# Designing a minibinder for FliT

Our target is the flagellar protein FliT from Clostridium.

Target sequence: MELKEYLYEYKGLTLDIMERANEDGNIEYLLIEREQILNKIKASNFEQSEFEMFCNELKLVELEKEVNLVIKKEIISSKNKMEKLKKVHSASMKYSAIGYVPSRFNKQM

Starting binder: SNSPLFQAIASAQKNLRLFIELESLEELLEDVEEEIEEAEEEEDEEKREEMLKDLKEFKEFLEEKIEAVEEEIEEEEAQ

Here is the predicted structure of the unmutated complex.
């Protein structure tokens, strides 16, 4: 995939993040996909002037600033709205989502 | 990979991912603190003590993870 195609995909993911941040806030997978694209661009040994030309054409710096503000604003808004309404899940069911294993299970390992 | 602009974009992406991770960890910590409060009301002393041990151990893990992520954010922003 050529550099321009990677950057178009990056832009599309950025726009998707801003749309979903305002809807359901499920955006972490999109950030992971953006990171994967940046890794592929880095590995491609791109030419600096070409990268800068496409970034300027696609306005990626402006979009990056905008997505940062949108995400931070939406997270703050979500916290205010959901402060006392949201506690329906046992925290123990979330252990595996962050790679934690309780110490009593570690004794068998 | 020699572009200052690429490095700035990559740094901004990493900062944003760390910010989201921090918010998720802080939310989980709040959930754990509420679970601790609920567990303290358990009438069976043996069950209560086991639940609190697990929850407090997990709380310590989360606090350490949050501190590590906060340090990483500070390092990223200092660049």
């Amino acid at each position: 995939m050529e550099l321009k195609e990677y950057l178009y995909e990056y832009k599309g993911l950025t726009l998707d993040i801003m749309e979903r941040a305002n809807e359901d806030g499920n955006i972490e997978y999109l950030l992971i996909e953006r990171e994967q694209i940046l890794n592929k661009i880095k590995a491609s040994n791109f030419e600096q002037s070409e990268f800068e030309m496409f970034c300027n054409e696609l306005k990626l710096v402006e979009l990056e600033k905008e997505v940062n503000l949108v995400i931070k604003k939406e997270i703050i808004s979500s916290k205010n709205k959901m402060e006392k309404l949201k506690k329906v899940h046992s925290a123990s069911m979330k252990y595996s989502a962050i790679g934690y294993v309780p110490s009593r299970f570690n004794k068998q390992m | 990979s020699n572009s200052p602009l690429f490095q700035a974009i990559a740094s901004a992406q990493k900062n944003l991912r760390l910010f989201i991770e921090l918010e998720s960890l802080e939310e989980l910590l709040e959930d754990v603190e509420e679970e601790i409060e609920e567990a303290e009301e358990e009438e069976d002393e043996e069950k209560r003590e086991e639940m609190l041990k697990d929850l407090k151990e997990f709380k310590e893990f989360l606090e350490e993870k949050i501190e590590a992520v906060e340090e990483e954010i500070e390092e990223e922003e200092a660049q």

Nothing here is measured in the lab: every structure and every change in binding is a model's prediction.

## S1L, L5Y and E57W

Let's begin with binder S1, which grazes target K42 and F46. L5 rests on target F51, E52 and C55, and E57 hydrogen-bonds to target S103. Should these replacements be adopted, we expect the target to be held about equally tightly.

The pose shifts: L1 reaches target Q48 and F51, Y5 hydrogen-bonds to target N56, and W57 loses contact. Gains and losses may cancel. The starting binder remains the current lead.

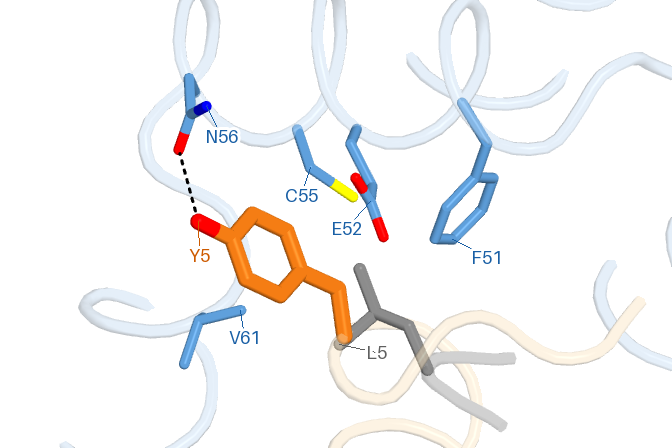
L5Y beside target F51, C55 and N56, with the old side chain gray, the new orange and target residues blue. The close-ups each come from a single predicted structure, whose polar contacts are dashed; a bond that most other predictions lack is treated as absent in the text.

## Q13H and E26I

Binder Q13 lies against target L31, R34, E35 and L38, while E26 forms a salt bridge with target K79. The predicted effect on affinity is beneficial, and this design becomes the current lead.

In a shifted pose, H13 keeps those neighbors and a hydrogen bond to target R34. I26 meets target S78 and K79, where lysine's long carbon stem may suit a nonpolar partner.

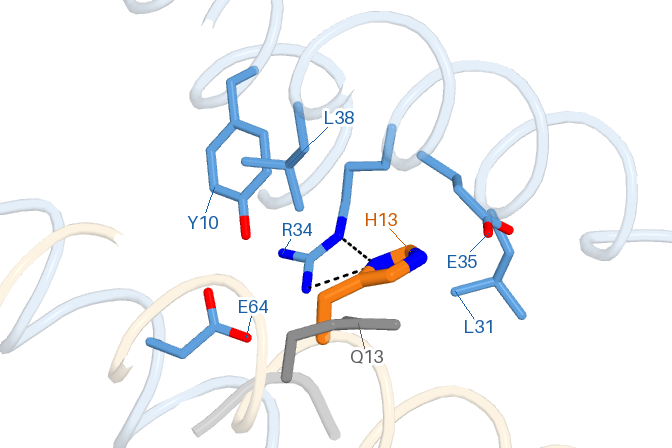
Q13H among target L31, R34, E35 and L38.

## I20V, E30I and E37M

Binder I20 touches target I27, L31 and I71, E30 pairs with target K81, and E37 hydrogen-bonds to target H89. Modelled against the target, this variant shows a large gain in affinity. We carry all three forward.

V20 keeps the same partners, I30 lies on target K81 and M82, and M37 covers target L85 and H89. Nonpolar side chains probably suit this methionine and leucine surface, though we cannot credit any one replacement.

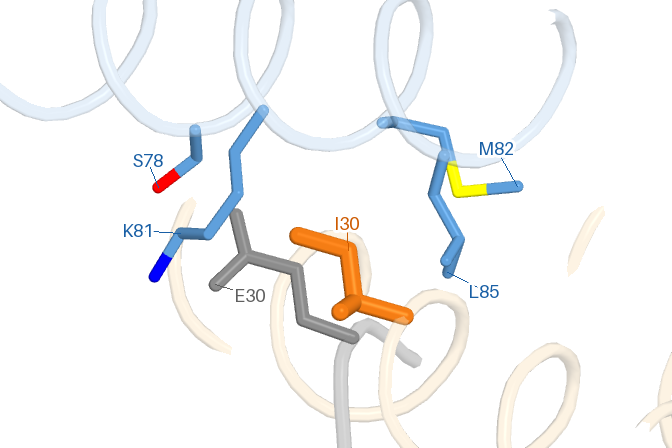
E30I beside target S78, K81, M82 and L85.

## L5M, R17M and E33Q

Binder L5 sits by target F51, R17 pairs with target E35, and E33 contacts target M82, L85 and H89. These mutations are predicted to leave affinity about unchanged, so we keep the current lead.

M5 and Q33 preserve their contacts. M17 loses the salt bridge but still touches target L31, suggesting that bridge is dispensable.

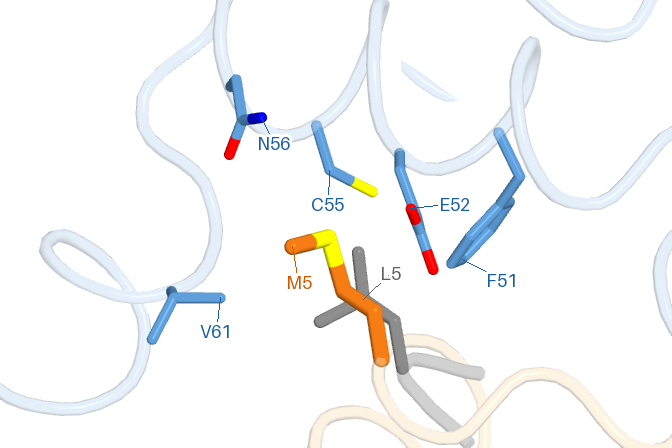
L5M beside target F51, E52 and C55.

## V20L and I26E

Binder V20 nestles among target I27, L31 and I71, and I26 leans on target S78 and K79. In the prediction, this pair seems to hurt binding badly, and we drop it.

L20 adds target I75, E26 regains its bridge to target K79, and the pose shifts. Binder L22 comes off target I75. Leucine may fit poorly, or the bridge may be a weak substitute for packing.

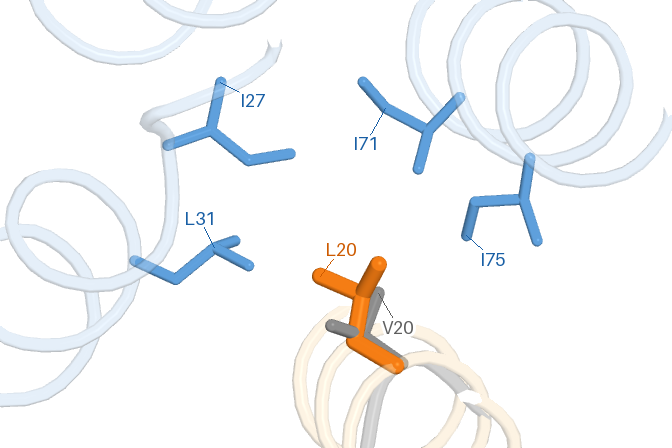
V20L near target I27, L31, I71 and I75, with the old binder laid onto the new pose.

## F6M, L16W and E70A

Binder F6 is surrounded by target L38, I41, K42, F46 and F51. L16 contacts target L31, V67, N68 and I71, and E70 pairs with target K79. Due to these replacements, the modelled interaction is severely undermined. We keep none.

No reliable pose emerges, so contacts cannot tell us why. Losing an aromatic anchor and crowding position 16 are both plausible.

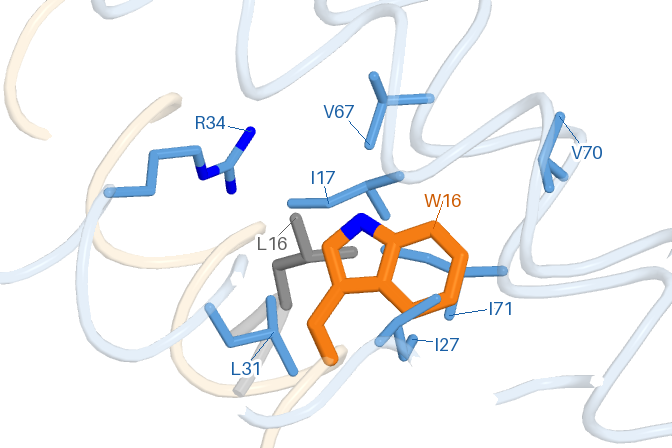
L16W among target I17, L31, V67 and I71.

## E23G, I30E and E70K

Binder E23 touches target E74, I75 and S78, I30 covers target K81 and M82, and E70 bridges to target K79. Should we adopt these, the target is predicted to be held far more weakly, so we don't.

The binder moves: G23 only brushes target I75, E30 pairs with target K79, and K70 has no stable partner. Lost packing and glycine's tendency to loosen helices may both contribute.

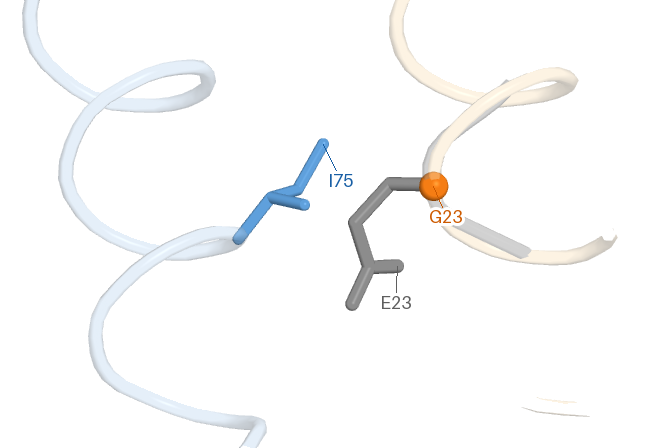
E23G near target I75, with the old binder laid onto the new pose.

## E27N, L29N and I36E

Binder E27 engages target S78 and K81, L29 touches target M82, and I36 skims target H89. No real effect on affinity is expected, and the current lead stands.

N27 keeps the hydrogen bond to target S78 without the salt bridge, N29 mostly withdraws, and E36 stays marginal. These look like peripheral positions.

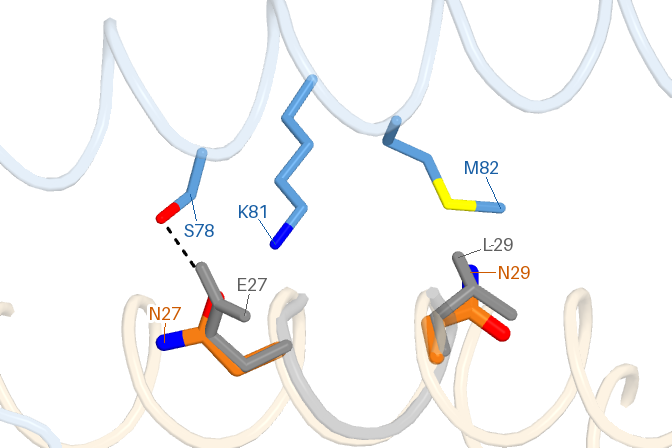
E27N and L29N beside target S78, K81 and M82.

## L16Q, V20L and I36T

Binder L16 and V20 share target L31 and I71, while I36 hardly reaches target H89. Set against the target, this variant shows a computed loss in affinity, and we leave it behind.

Notice that Q16 hydrogen-bonds to target R34, E64 and N68. Those bonds may not repay burying a polar group. L20 also loses target I71, so the blame may be shared; T36 remains at the fringe.

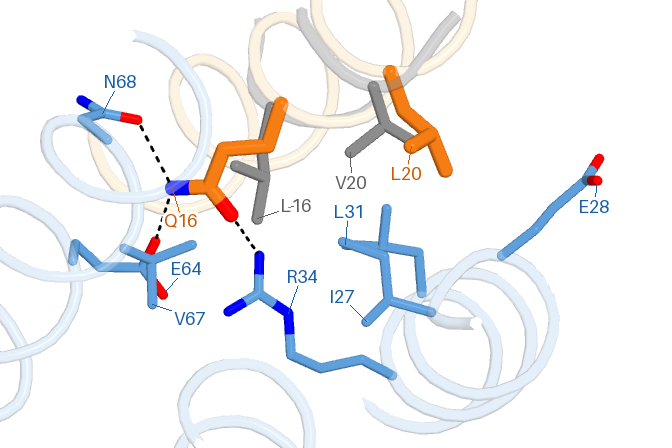
L16Q and V20L among target I27, L31, R34, E64 and N68.

## L5M and E23L

Binder L5 rests by target F51, and E23 hydrogen-bonds to target S78 near the like-charged target E74. These mutations are predicted to spare affinity, and the current lead stays.

M5 keeps its neighbors, and L23 lies on target E74 and I75. Relief from repulsion may offset the lost hydrogen bond.

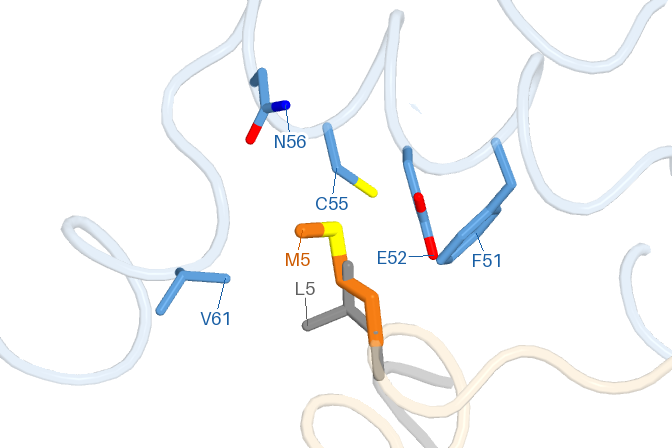
L5M near target F51, C55 and V61.

## L5I, H13A and R17P

Binder L5 touches target F51, H13 hydrogen-bonds to target R34, and R17 pairs with target E35. According to the model, this combination seems not to matter for binding, so we pass over it.

I5 keeps its partners, A13's backbone bonds to target E64, and P17 touches target L31. Proline usually strains a helix, and the contacts don't clearly explain this tolerance.

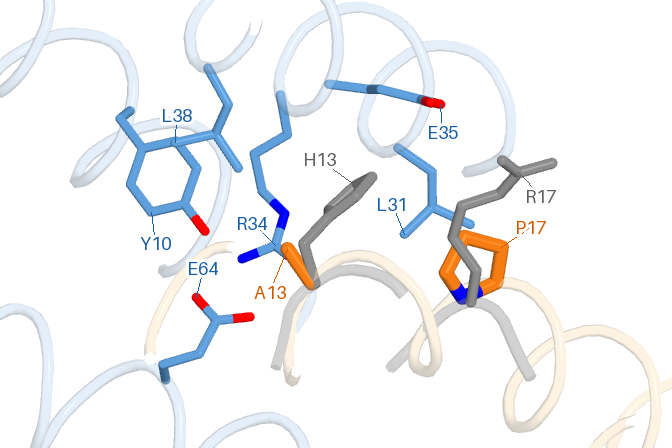
H13A and R17P near target L31, R34, E35 and E64.

## S1V, S3K and K56I

In the binder's opening loop, S1 grazes target K42 and F46, and S3 meets target F46 and Q48. K56, on the second helix, has no lasting contact. With these replacements, the predicted interaction is essentially undisturbed, and none is retained.

Of the three, only K3 holds a partner, target Q48. These positions probably contribute little.

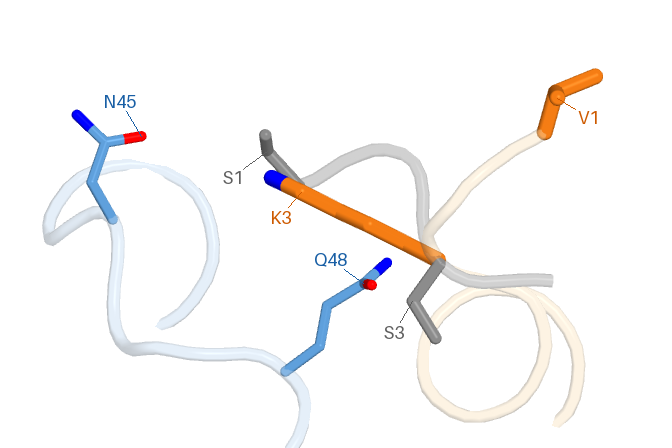
S1V and S3K near target N45 and Q48, with the old binder laid onto the new pose.

## F19E, E33Q and E67K

Binder F19 spans target N68, I71, K72 and I75, E33 bonds to target H89, and E67 has no steady partner. Should these be adopted, we expect the target to be held more tightly. This becomes the current lead.

E19 hydrogen-bonds to target N68 and forms a salt bridge with target K72. Q33 keeps its contacts and K67 makes none, so E19 is the likeliest contributor, though it isn't tested alone.

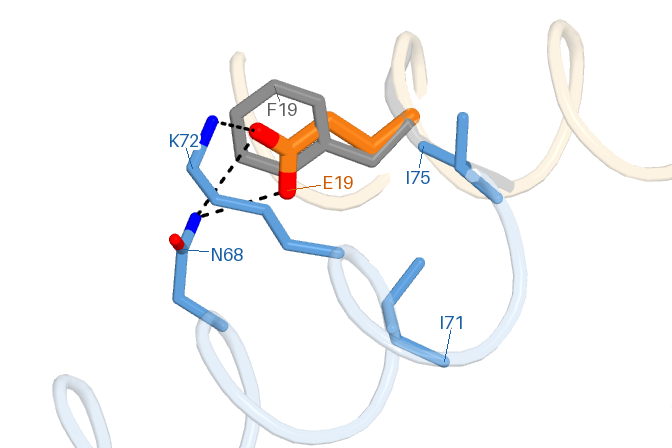
F19E beside target N68, I71, K72 and I75.

## I9L and E19N

Binder I9 touches target Y10 and F51, and E19 engages target N68, K72 and I75. Little effect on affinity is expected, and we keep the current lead.

L9 trades target F51 for L38. N19 hydrogen-bonds to target K72, perhaps standing in for the salt bridge.

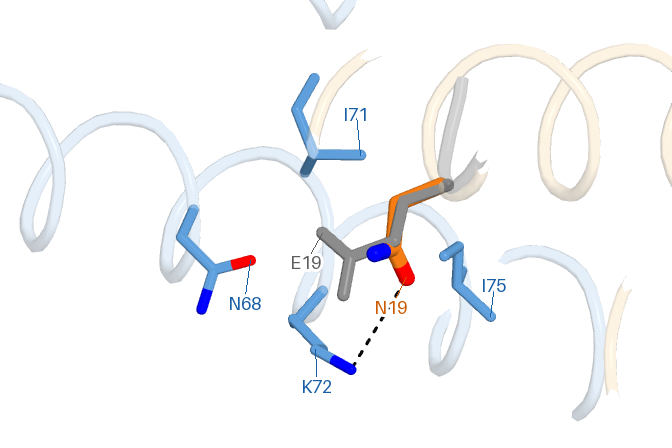
E19N beside target N68, K72 and I75.

## L16W, E19N and Q33Y

Binder L16 fits against target L31, V67 and I71, E19 pairs with target K72, and Q33 contacts target M82, L85 and H89. Modelled against the target, this variant shows a large loss in affinity, and we discard it.

W16 additionally reaches target I17 and R34, N19 lacks any bond to target K72, and Y33 moves to target K86. Both designs with W16 fare badly, which suggests excess bulk, although each carries other replacements.

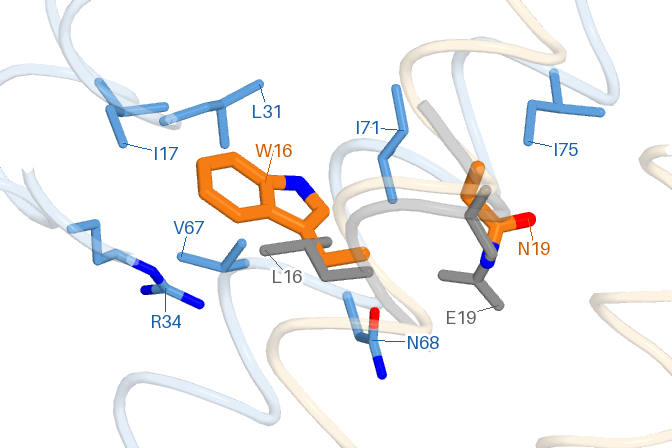
L16W and E19N among target I17, L31, R34, I71 and I75.

## N15S, R17N and E19L

Binder N15 skims target N68, R17 bridges to target E28 and E35, and E19 to target K72. These mutations leave predicted affinity about the same, and the current lead holds.

S15 stays marginal, N17 keeps only target L31, and L19 lies on target I71, K72 and I75. Packing may compensate for the missing charge pairs.

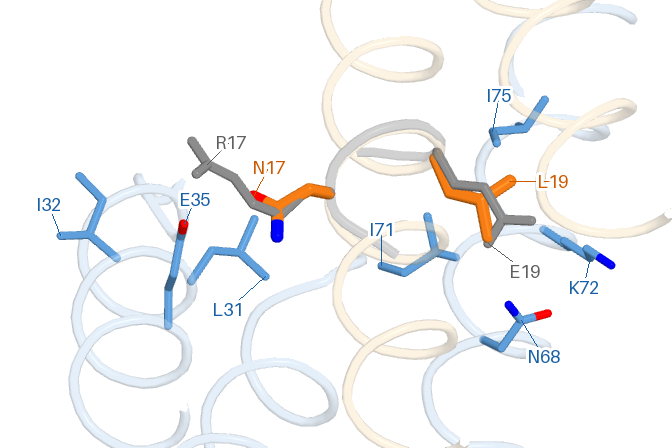
E19L and R17N near target L31, E35, K72 and I75.

## N2L, L5S and A10R

Binder N2 and A10 graze target Q48 and L38 respectively, and L5 rests on target F51, E52 and C55. With these replacements, the computed interaction is largely undisturbed, and we carry none forward.

L2 stays marginal, and R10 approaches the like-charged target K42. S5 hydrogen-bonds to target E52, possibly making up for its smaller size.

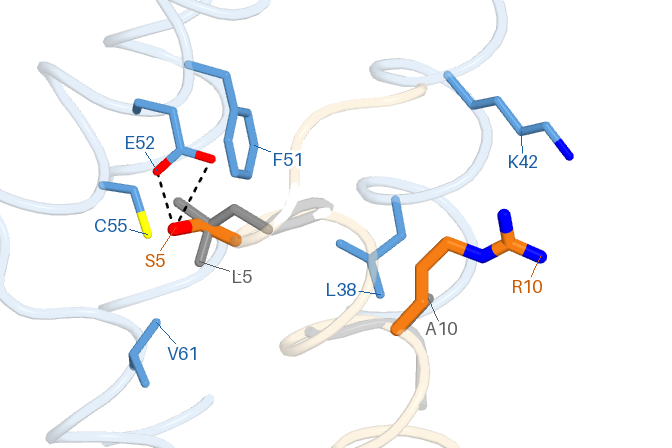
L5S and A10R near target L38, K42, F51 and E52.

## Q13H, F19E, I20V, E26I, E30I, E33Q, E37M and E67K together

These replacements give our best design, with a confidently modelled interface and far better predicted binding than the start.

Final sequence: SNSPLFQAIASAHKNLRLEVELESLIELLIDVQEEIMEAEEEEDEEKREEMLKDLKEFKEFLEEKIKAVEEEIEEEEAQ

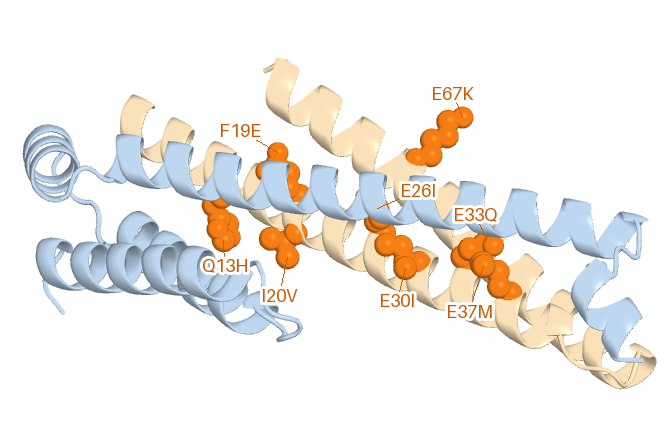
The final complex, with the target pale blue, the binder pale orange and changed side chains as orange spheres.

So what does FliT want? The predictions favor an interface carried by the binder's first helix. F6 and I9 cover the patch around target F51, while medium-sized L16 and compact V20 share target L31 and I71. Further along, they favor nonpolar side chains at binder 26, 30 and 37, facing the target helix from S78 to H89.

Polar partners flank that strip: binder H13 with target R34, E19 with target N68 and K72, and Q33 with target H89. Binder positions 5, 13, 17 and 19 nevertheless accept quite varied chemistry.

The predictions disfavor designs with tryptophan or glutamine at binder 16, leucine at 20, or glutamate restored at 26 or 30. Glycine at 23, tyrosine at 33 and replacing binder F6 or E70 also deserve caution. Because replacements always come in groups here, each preference remains an inference.